Binding UspA with an antibody Fv

This site on UspA from Clostridiaceae poses a mixed chemical problem. A helix rich in lysines and acidic residues lies beside strands that offer aromatic and aliphatic side chains along with polar backbone groups. A binder has to cover the nonpolar surface while finding partners for any polar groups it takes out of water.

Target sequence: MKKDKNIMVCVTQQKTCERLIKKGKELKDKIDGELHVVHVAREDENFLGNSKQADAIEYLYGISKSVGADMTVLRSNDVCAAITKFATENGVGHIVLGEPPKGCQQESIVDLLKESMKDVNFYLVS

Starting Fv: VH: QVQLVQSGAEVKKPGASVKVSCKASGYTFTDYSSNWVRQAPGQGLEWMGEILRKNDKTYYDEKFQGRVTMTRDTSISTAYMELSRLRSDDTAVYYCARIGGNYSLTFAYWGQGTTVTVSS VL: DIQMTQSPSFLSASVGDRVTITCRASQSQFNNFAWYQQKPEKAPKRLIYKISNLDSGVPSRFSGSGSGTEFTLTISSLQPEDFATYYCQQAYITYSTFGQGTKLEIK

Co-folded model of the target and the binder:
């Protein structure tokens, strides 16, 4: 069996993303994969200009360490490509995401990721 | 080759408990969780719960909370499901099941089933 | 908890027919969805996992599709050995649910 059993949790700069990391840990306890927490920041994003965002990232980093996860911040203006590349390079077979806002019917990041990674399991957490 | 072999049929009275075993072979037992599913006569499949590979953590369907206990003995590669305070509507075939290794949480492997009959 | 509703509950069809069974979920978790075949006095057998992937040894006349909350199992040309009850399943991180089943009888 290939080692595509690792788990990625995609987070934004909000402390409430702790719930996503928690779900990732529950999944790790089920399938024994390495747990990665990933945030994709825009290439021009400056955390020093927004203390709440900087605090949230630091908080989530602490939560990630407490559950045995590596946290990585990727810089890219193409979120789907960044996530796809990271998942491929790290043997990711499971991706945990927050549920998109209701009523938003534009092509979602989940739809794009599903098309680029047909063998990966996706988990939407509300 | 993955095999899940369950204990034999049981006949119980209402109010008793039953403990069904599921012995695994053909894979590393501690790499996978154990799931339990039951099926009453003429009825559909009903997921009961899961015991995870680590820390004896369990998830039980709400219907069985407080009556079901799932355990594992990794030294003999065996999972157990115990259902207490039995009622006549607990009469069913009880299956253990395991997920596949193909990136899915759905059940690729099933035990042969254990018939539990609860009669007054 | 998420409910899975299958339709129809009972289906009678002739050998060679195209048969479609539908499963609707009350919420979507798209990737961990499977179809099972169960013959009398046997354990269920998984036919399809992750919506559309055939398990090893499953005939190509079986196919699965769907997205969001609505999923289908199709048998393109019904054979006598396809007489069985079919179940859908959605698996989640902390629990799993099955549809109520579709009993398929062949005329």
């Amino acid at each position: 069996m290939k080692k595509d059993k690792n788990i990625m949790v995609c987070v934004t700069q909000q402390k409430t993303c702790e719930r996503l990391i928690k779900k990732g840990k529950e999944l790790k306890d089920k399938i024994d994969g390495e747990l990665h927490v990933v945030h994709v920041a825009r290439e021009d994003e400056n955390f020093l200009g927004n203390s709440k965002q900087a605090d949230a990232i630091e908080y989530l980093y602490g939560i990630s360490k407490s559950v045995g996860a590596d946290m990585t911040v990727l810089r890219s203006n193409d979120v789907c490509a960044a996530i796809t590349k990271f998942a491929t390079e790290n043997g990711v077979g499971h991706i945990v995401l927050g549920e998109p806002p209701k009523g938003c019917q534009q092509e979602s990041i989940v739809d794009l990721l599903k098309e680029s990674m047909k063998d990966v399991n996706f988990y939407l957490v509300s | 080759q993955v095999q899940l072999v369950q204990s034999g049929a049981e006949v119980k009275k209402p109010g008793a408990s039953v403990k069904v075993s599921c012995k695994a072979s053909g894979y590393t037992f501690t790499d996978y969780s154990s799931n339990w599913v039951r099926q009453a006569p003429g009825q559909g499949l009903e997921w009961m719960g899961e015991i995870l590979r680590k820390n004896d953590k369990t998830y039980y369907d709400e219907k069985f909370q407080g009556r079901v206990t799932m355990t594992r003995d990794t030294s003999i590669s065996t999972a157990y499901m115990e259902l207490s305070r039995l009622r006549s509507d607990d009469t069913a075939v009880y299956y253990c099941a395991r997920i596949g290794g193909n990136y899915s949480l759905t059940f690729a492997y099933w035990g042969q089933g254990t018939t539990v009959t609860v009669s007054s | 908890d998420i409910q899975m509703t299958q339709s129809p509950s009972f289906l009678s069809a002739s050998v060679g027919d195209r048969v479609t069974i539908t499963c609707r979920a009350s919420q979507s978790q798209f990737n961990n969805f499977a179809w099972y075949q169960q013959k009398p006095e046997k354990a269920p057998k998984r036919l399809i996992y992750k919506i559309s992937n055939l398990d090893s040894g499953v005939p190509s006349r079986f196919s699965g599709s769907g997205s969001g909350t609505e999923f289908t199992l199709t048998i393109s040309s019904l054979q006598p050995e396809d007489f069985a009850t079919y179940y859908c399943q959605q698996a989640y991180i902390t629990y799993s649910t099955f549809g109520q089943g579709t009993k398929l009888e062949i005329k």

All structures and binding effects described here are predicted by computation, and none is measured in a laboratory. Numbering is sequential along each chain. Each round is compared with the parent sequence, meaning the best design so far.

Round 1 makes the heavy-chain change E50D, which is predicted to weaken binding. The glutamate, in CDR-H2, lies against target K30 and forms a salt bridge with it. With aspartate, the complex cannot be modelled reliably. The charge is the same, so the shorter reach may be responsible. Glutamate stays.

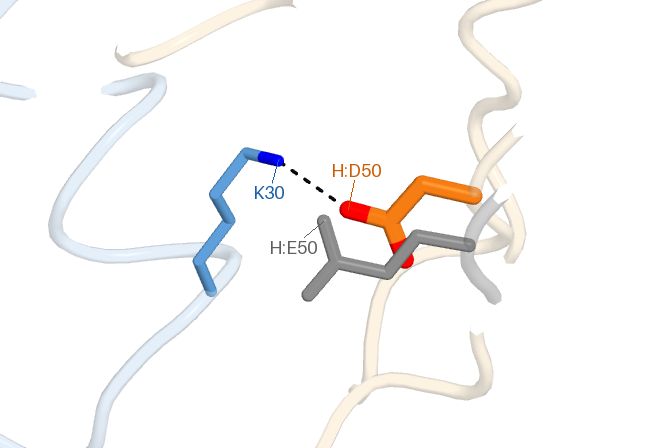
Heavy-chain E50D beside target K30, with the old side chain in gray, the new one in orange and the target in blue. These views use one predicted model apiece and draw its polar contacts as dashes; some don't hold up in repeat predictions, and the text doesn't count them.

In round 2, light-chain I93L is expected to reduce affinity sharply. This CDR-L3 isoleucine nestles among target K23, E26, L27 and Y123, and its backbone hydrogen-bonds to target K30. Leucine gives no dependable binding geometry and is rejected. Since the two are isomers, shape appears to matter beyond hydrophobicity alone.

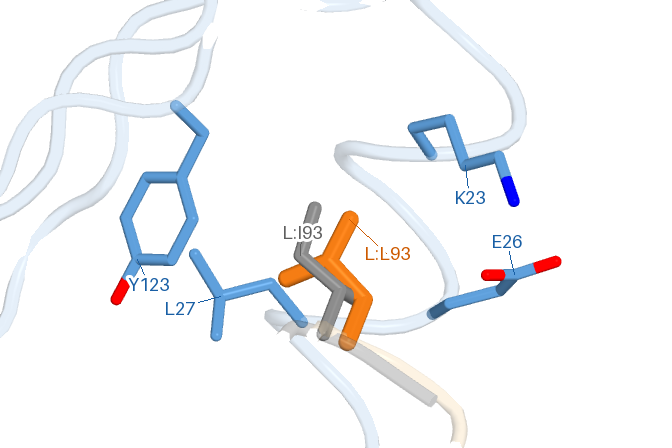
Light-chain I93L among target K23, E26, L27 and Y123.

Light-chain Q29V, in round 3, is predicted to weaken binding greatly. The CDR-L1 glutamine only grazes target L124, and the valine variant cannot be placed with confidence. So slight a contact does not explain the loss. The parent sequence is unchanged.

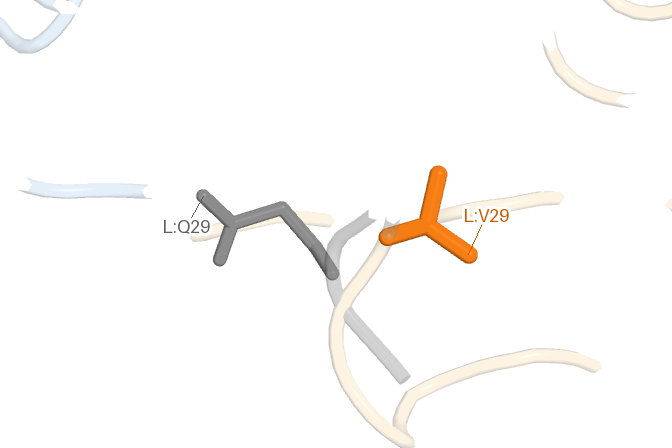
Light-chain Q29V, with the old binder overlaid on the new pose and no target residue near enough to draw.

Round 4 brings heavy-chain S104A, and affinity is expected to rise. Serine and alanine both just brush target N121 from CDR-H3, while light-chain F30 loses its contact with target V110. These contacts leave the gain unexplained. Alanine enters the parent sequence.

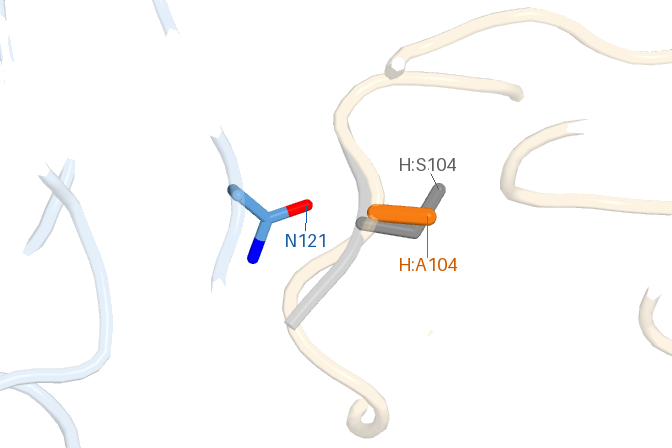
Heavy-chain S104A near target N121.

Round 5 combines light-chain F30Q/K50R and is predicted to strengthen binding. In CDR-L1, glutamine keeps phenylalanine's contacts with target Y123 and L124, adds F122, and hydrogen-bonds to the L124 backbone. In CDR-L2, lysine's hydrogen bond to the target D119 backbone gives way to arginine's bonds with the K118 backbone and N121, plus packing against D119 and N121. Both new side chains offer more hydrogen-bonding groups, which plausibly suits this strand and loop, but neither can be credited alone. Both are carried forward.

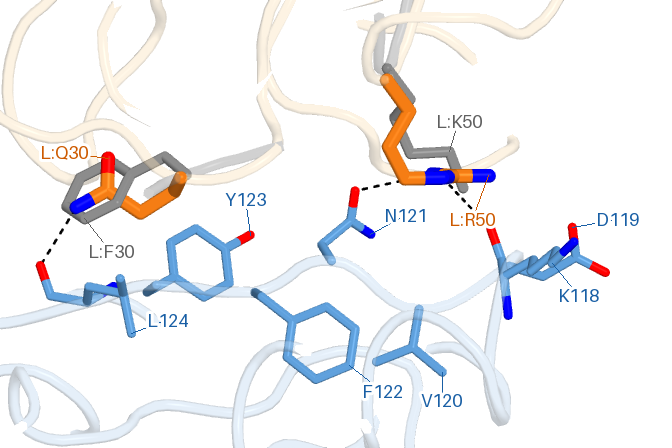
Light-chain F30Q/K50R along target residues K118 to L124.

With light-chain N31I in round 6, binding is predicted to weaken. The CDR-L1 asparagine hydrogen-bonds to the backbone of target V120 and F122. Isoleucine touches target V120 and N121 but has no amide to make those bonds, a likely reason for the loss. Light-chain R50 also loses its bond to target N121. Asparagine is retained.

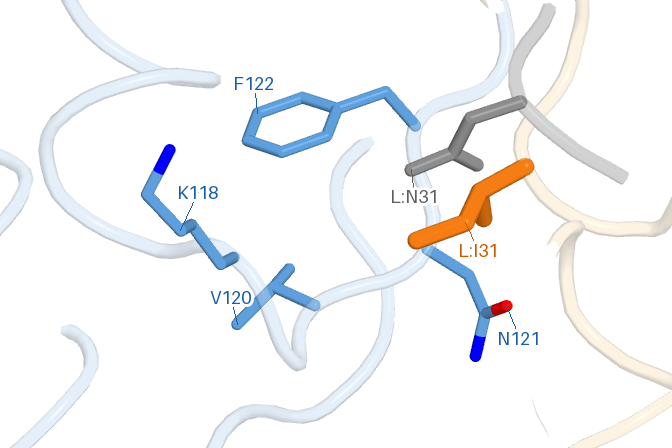
Light-chain N31I with target K118, V120, N121 and F122.

Heavy-chain L52V, in round 7, is expected to enhance affinity. Either CDR-H2 side chain rests against target D29 and K30, so the differences lie elsewhere. Heavy-chain R53 gains a hydrogen bond to the target D29 backbone, heavy-chain N55 bonds to the same residue, and heavy-chain L105 gains contact with target L27. The smaller valine may let its neighbors settle closer, and it joins the parent sequence.

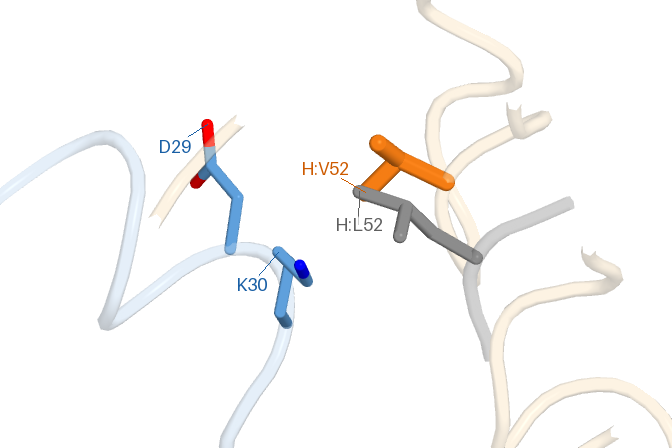
Heavy-chain L52V beside target D29 and K30.

Round 8 tests heavy-chain R53W, which is expected to reduce affinity. Tryptophan preserves this CDR-H2 position's packing against target K30 and D32 and its bond to the D29 backbone, even adding one to the K30 backbone. Arginine's salt bridge with target D32 disappears, however, suggesting that the charge is worth more than the added bond. Arginine stays.

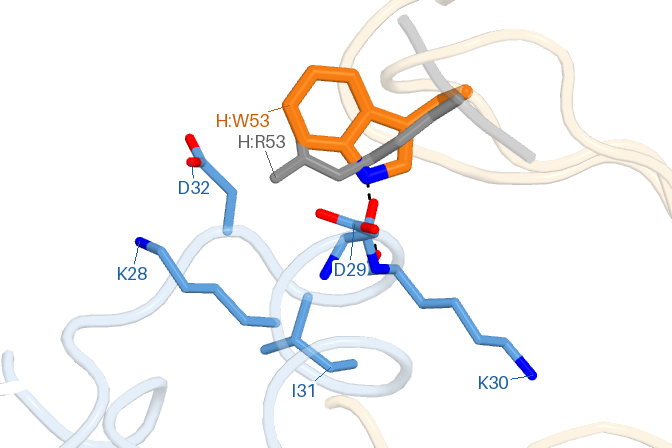
Heavy-chain R53W with target residues K28 to D32.

In round 9, light-chain I93T is predicted to weaken binding severely. Threonine is branched like isoleucine but smaller and polar, and it holds none of the contacts around target L27 and Y123 steadily. Heavy-chain N55 and L105 and light-chain Q29 also lose contacts, which suggests that the isoleucine helps seat both chains. The change is dropped.

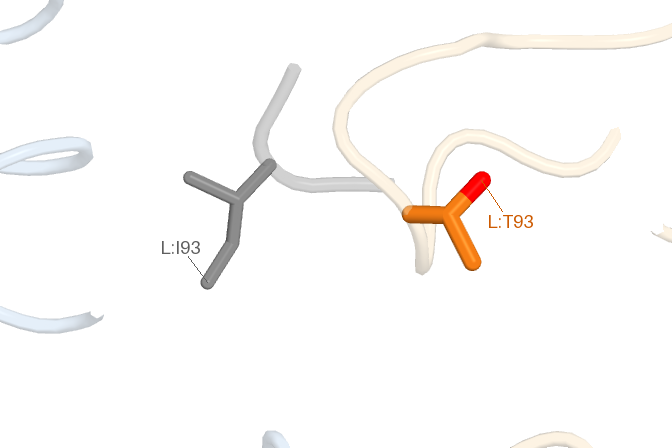
Light-chain I93T, with the old binder superimposed on the new pose and no target residue within drawing range.

Affinity is expected to fall with round 10's change, light-chain Q27M. Glutamine and methionine alike make only glancing contact with target E99 from CDR-L1, so the contacts offer no explanation. The parent sequence keeps glutamine.

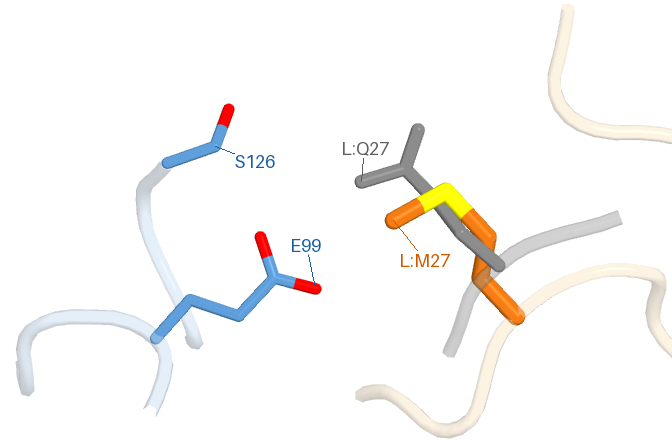
Light-chain Q27M near target E99 and S126.

Round 11 introduces heavy-chain N55K and is predicted to weaken binding. The CDR-H2 asparagine hydrogen-bonds to target D29, whereas lysine finds no lasting partner. Bonds from heavy-chain R53 to the target D29 backbone and from light-chain N32 to target Y123 also vanish. An opposite charge apparently cannot replace a short, well-placed amide, and asparagine remains.

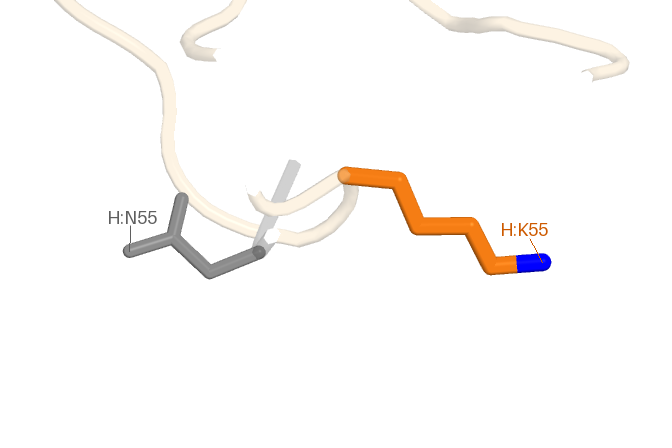
Heavy-chain N55K, with the old binder overlaid on the new pose and no target residue close enough to show.

Heavy-chain L105K, in round 12, is expected to reduce affinity greatly. The CDR-H3 leucine covers target L27 and Y123, while the lysine variant yields no trustworthy complex. Burying a charge against this nonpolar surface is probably costly. Leucine is kept.

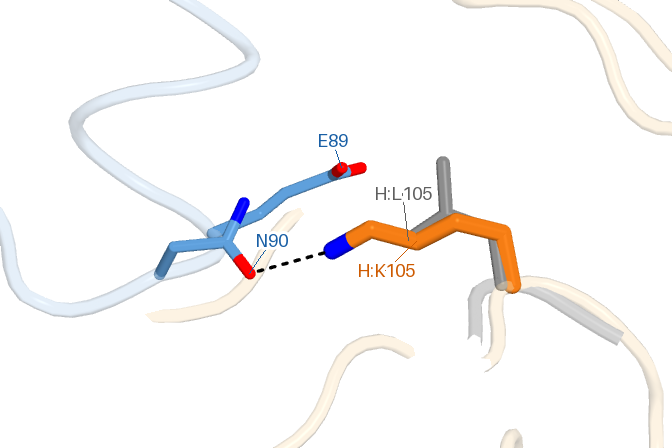
Heavy-chain L105K with target E89 and N90, the old binder laid over the new pose.

Round 13 pairs heavy-chain N102K with light-chain I93N, and binding is predicted to be far weaker. In the parent sequence, the CDR-H3 asparagine touches target I31 and bonds through its backbone to target H94, while the isoleucine spans the target helix and Y123. The variant's placement is uncertain. Losing isoleucine could suffice, given the earlier rounds, so the lysine's own effect is unknown. Neither change is kept.

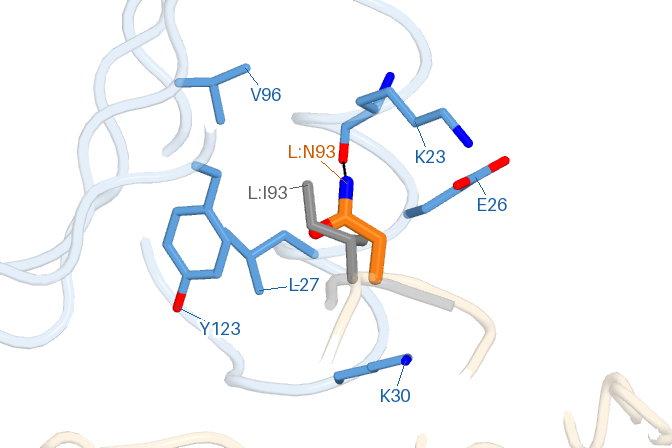
Light-chain I93N with target K23, E26, L27, K30, V96 and Y123.

In round 14, light-chain N32H is expected to reduce affinity steeply. The CDR-L1 asparagine hydrogen-bonds to target N121 and Y123. Histidine leans against them and bonds to the target F122 backbone instead. Heavy-chain N102 and Y103 gain contacts, but heavy-chain L105 leaves target L27 and light-chain Q29 loses its backbone bond to target K114. The bulkier ring seems to shift the interface, and it is not adopted.

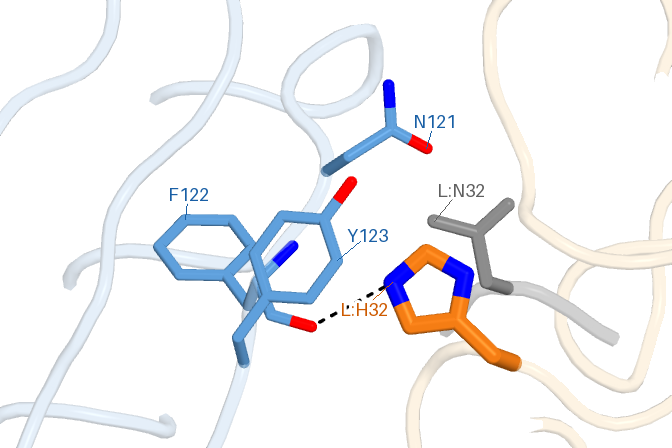
Light-chain N32H beside target N121, F122 and Y123.

Round 15 applies light-chain Q29V to the current parent sequence, where it is predicted to strengthen binding. Here the glutamine packs against target L124 and bonds through its backbone to target K114, while valine makes no persistent contact. Light-chain Q30, however, gains a bond to target K114 and packing against F122, which light-chain N31 gives up, and light-chain Y92 meets target Y123. Valine is carried forward. Its effect is probably indirect, through loop shape, and the contrast with round 3 shows that a change can depend on the surrounding sequence.

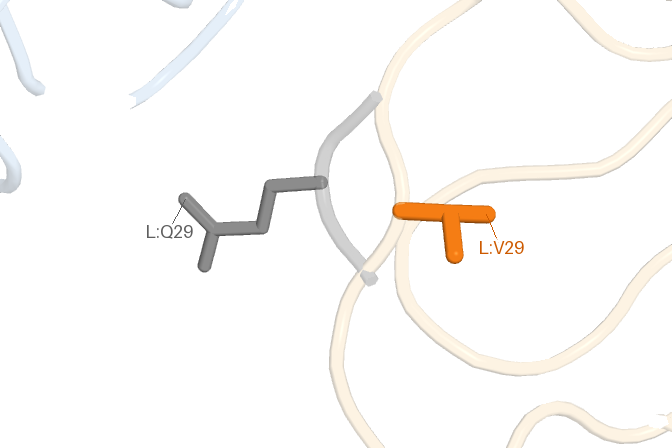
Light-chain Q29V, with the old binder superimposed on the new pose and no target residue near enough to draw.

Heavy-chain A104L, in round 16, is expected to reduce affinity. Alanine skims target N121, and leucine adds only a faint touch on target H94. Heavy-chain R53 and light-chain R50 gain hydrogen bonds, but the latter loses its salt bridge with target D119, and light-chain N32 loses its bond to target N121. The extra bulk may disturb this polar network. Alanine stays.

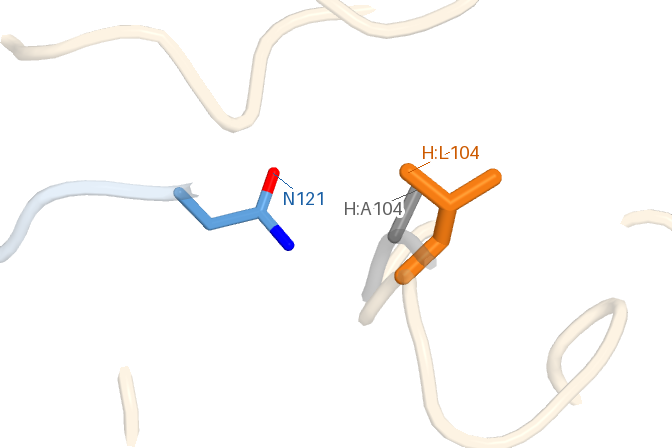
Heavy-chain A104L near target N121.

Round 17 makes light-chain I93D, which is predicted to weaken binding greatly. Aspartate sustains none of isoleucine's contacts with the target helix or Y123. Elsewhere the interface rearranges, with heavy-chain N55 and N102 losing contacts as heavy-chain Y103 and light-chain N32 gain others. Like the other replacements here, aspartate presumably lacks the required nonpolar shape, and it is discarded.

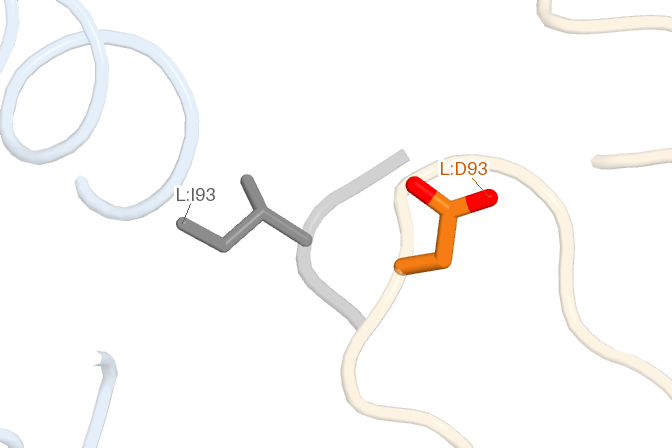
Light-chain I93D, with the old binder laid over the new pose and no target residue close enough to show.

The best design overall is that of round 15, carrying heavy-chain L52V/S104A and light-chain Q29V/F30Q/K50R. It is predicted to bind far more strongly than the starting Fv, and its interface is modelled with confidence.

Final Fv: VH: QVQLVQSGAEVKKPGASVKVSCKASGYTFTDYSSNWVRQAPGQGLEWMGEIVRKNDKTYYDEKFQGRVTMTRDTSISTAYMELSRLRSDDTAVYYCARIGGNYALTFAYWGQGTTVTVSS VL: DIQMTQSPSFLSASVGDRVTITCRASQSVQNNFAWYQQKPEKAPKRLIYRISNLDSGVPSRFSGSGSGTEFTLTISSLQPEDFATYYCQQAYITYSTFGQGTKLEIK

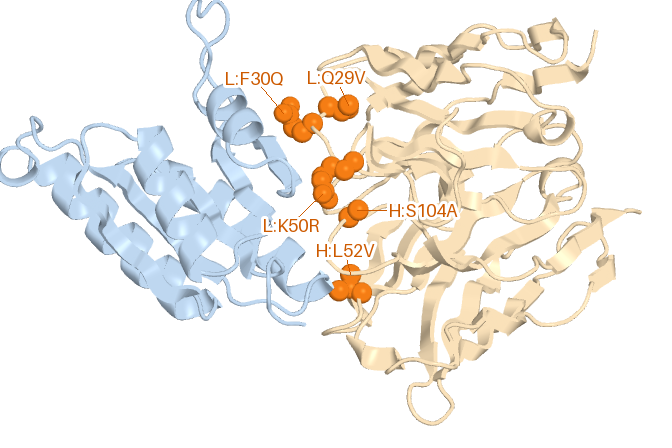
The whole final complex, with the target in pale blue, the binder in pale orange and the side chains that differ from the start as orange spheres.

For this target, the predictions favor a nonpolar center, with light-chain I93 and heavy-chain L105 covering target L27 and Y123. Around the helix, they favor charges that reach their partners, heavy-chain E50 to target K30 and heavy-chain R53 to target D32, along with the compact heavy-chain V52 and the amide of heavy-chain N55 at target D29. Along the strand and its preceding loop, they favor the small hydrogen-bonding amides of light-chain N31 and N32, together with the light-chain Q30 and R50 pair. Alanine is preferred at heavy-chain position 104, while valine at light-chain position 29 helps only in the later sequence background.

The changes predicted to be worth avoiding are polar or charged groups in the nonpolar center, even a modest change of shape at light-chain I93, larger residues in place of the bonded asparagines, and substitutions that shorten or neutralize a salt-bridge partner.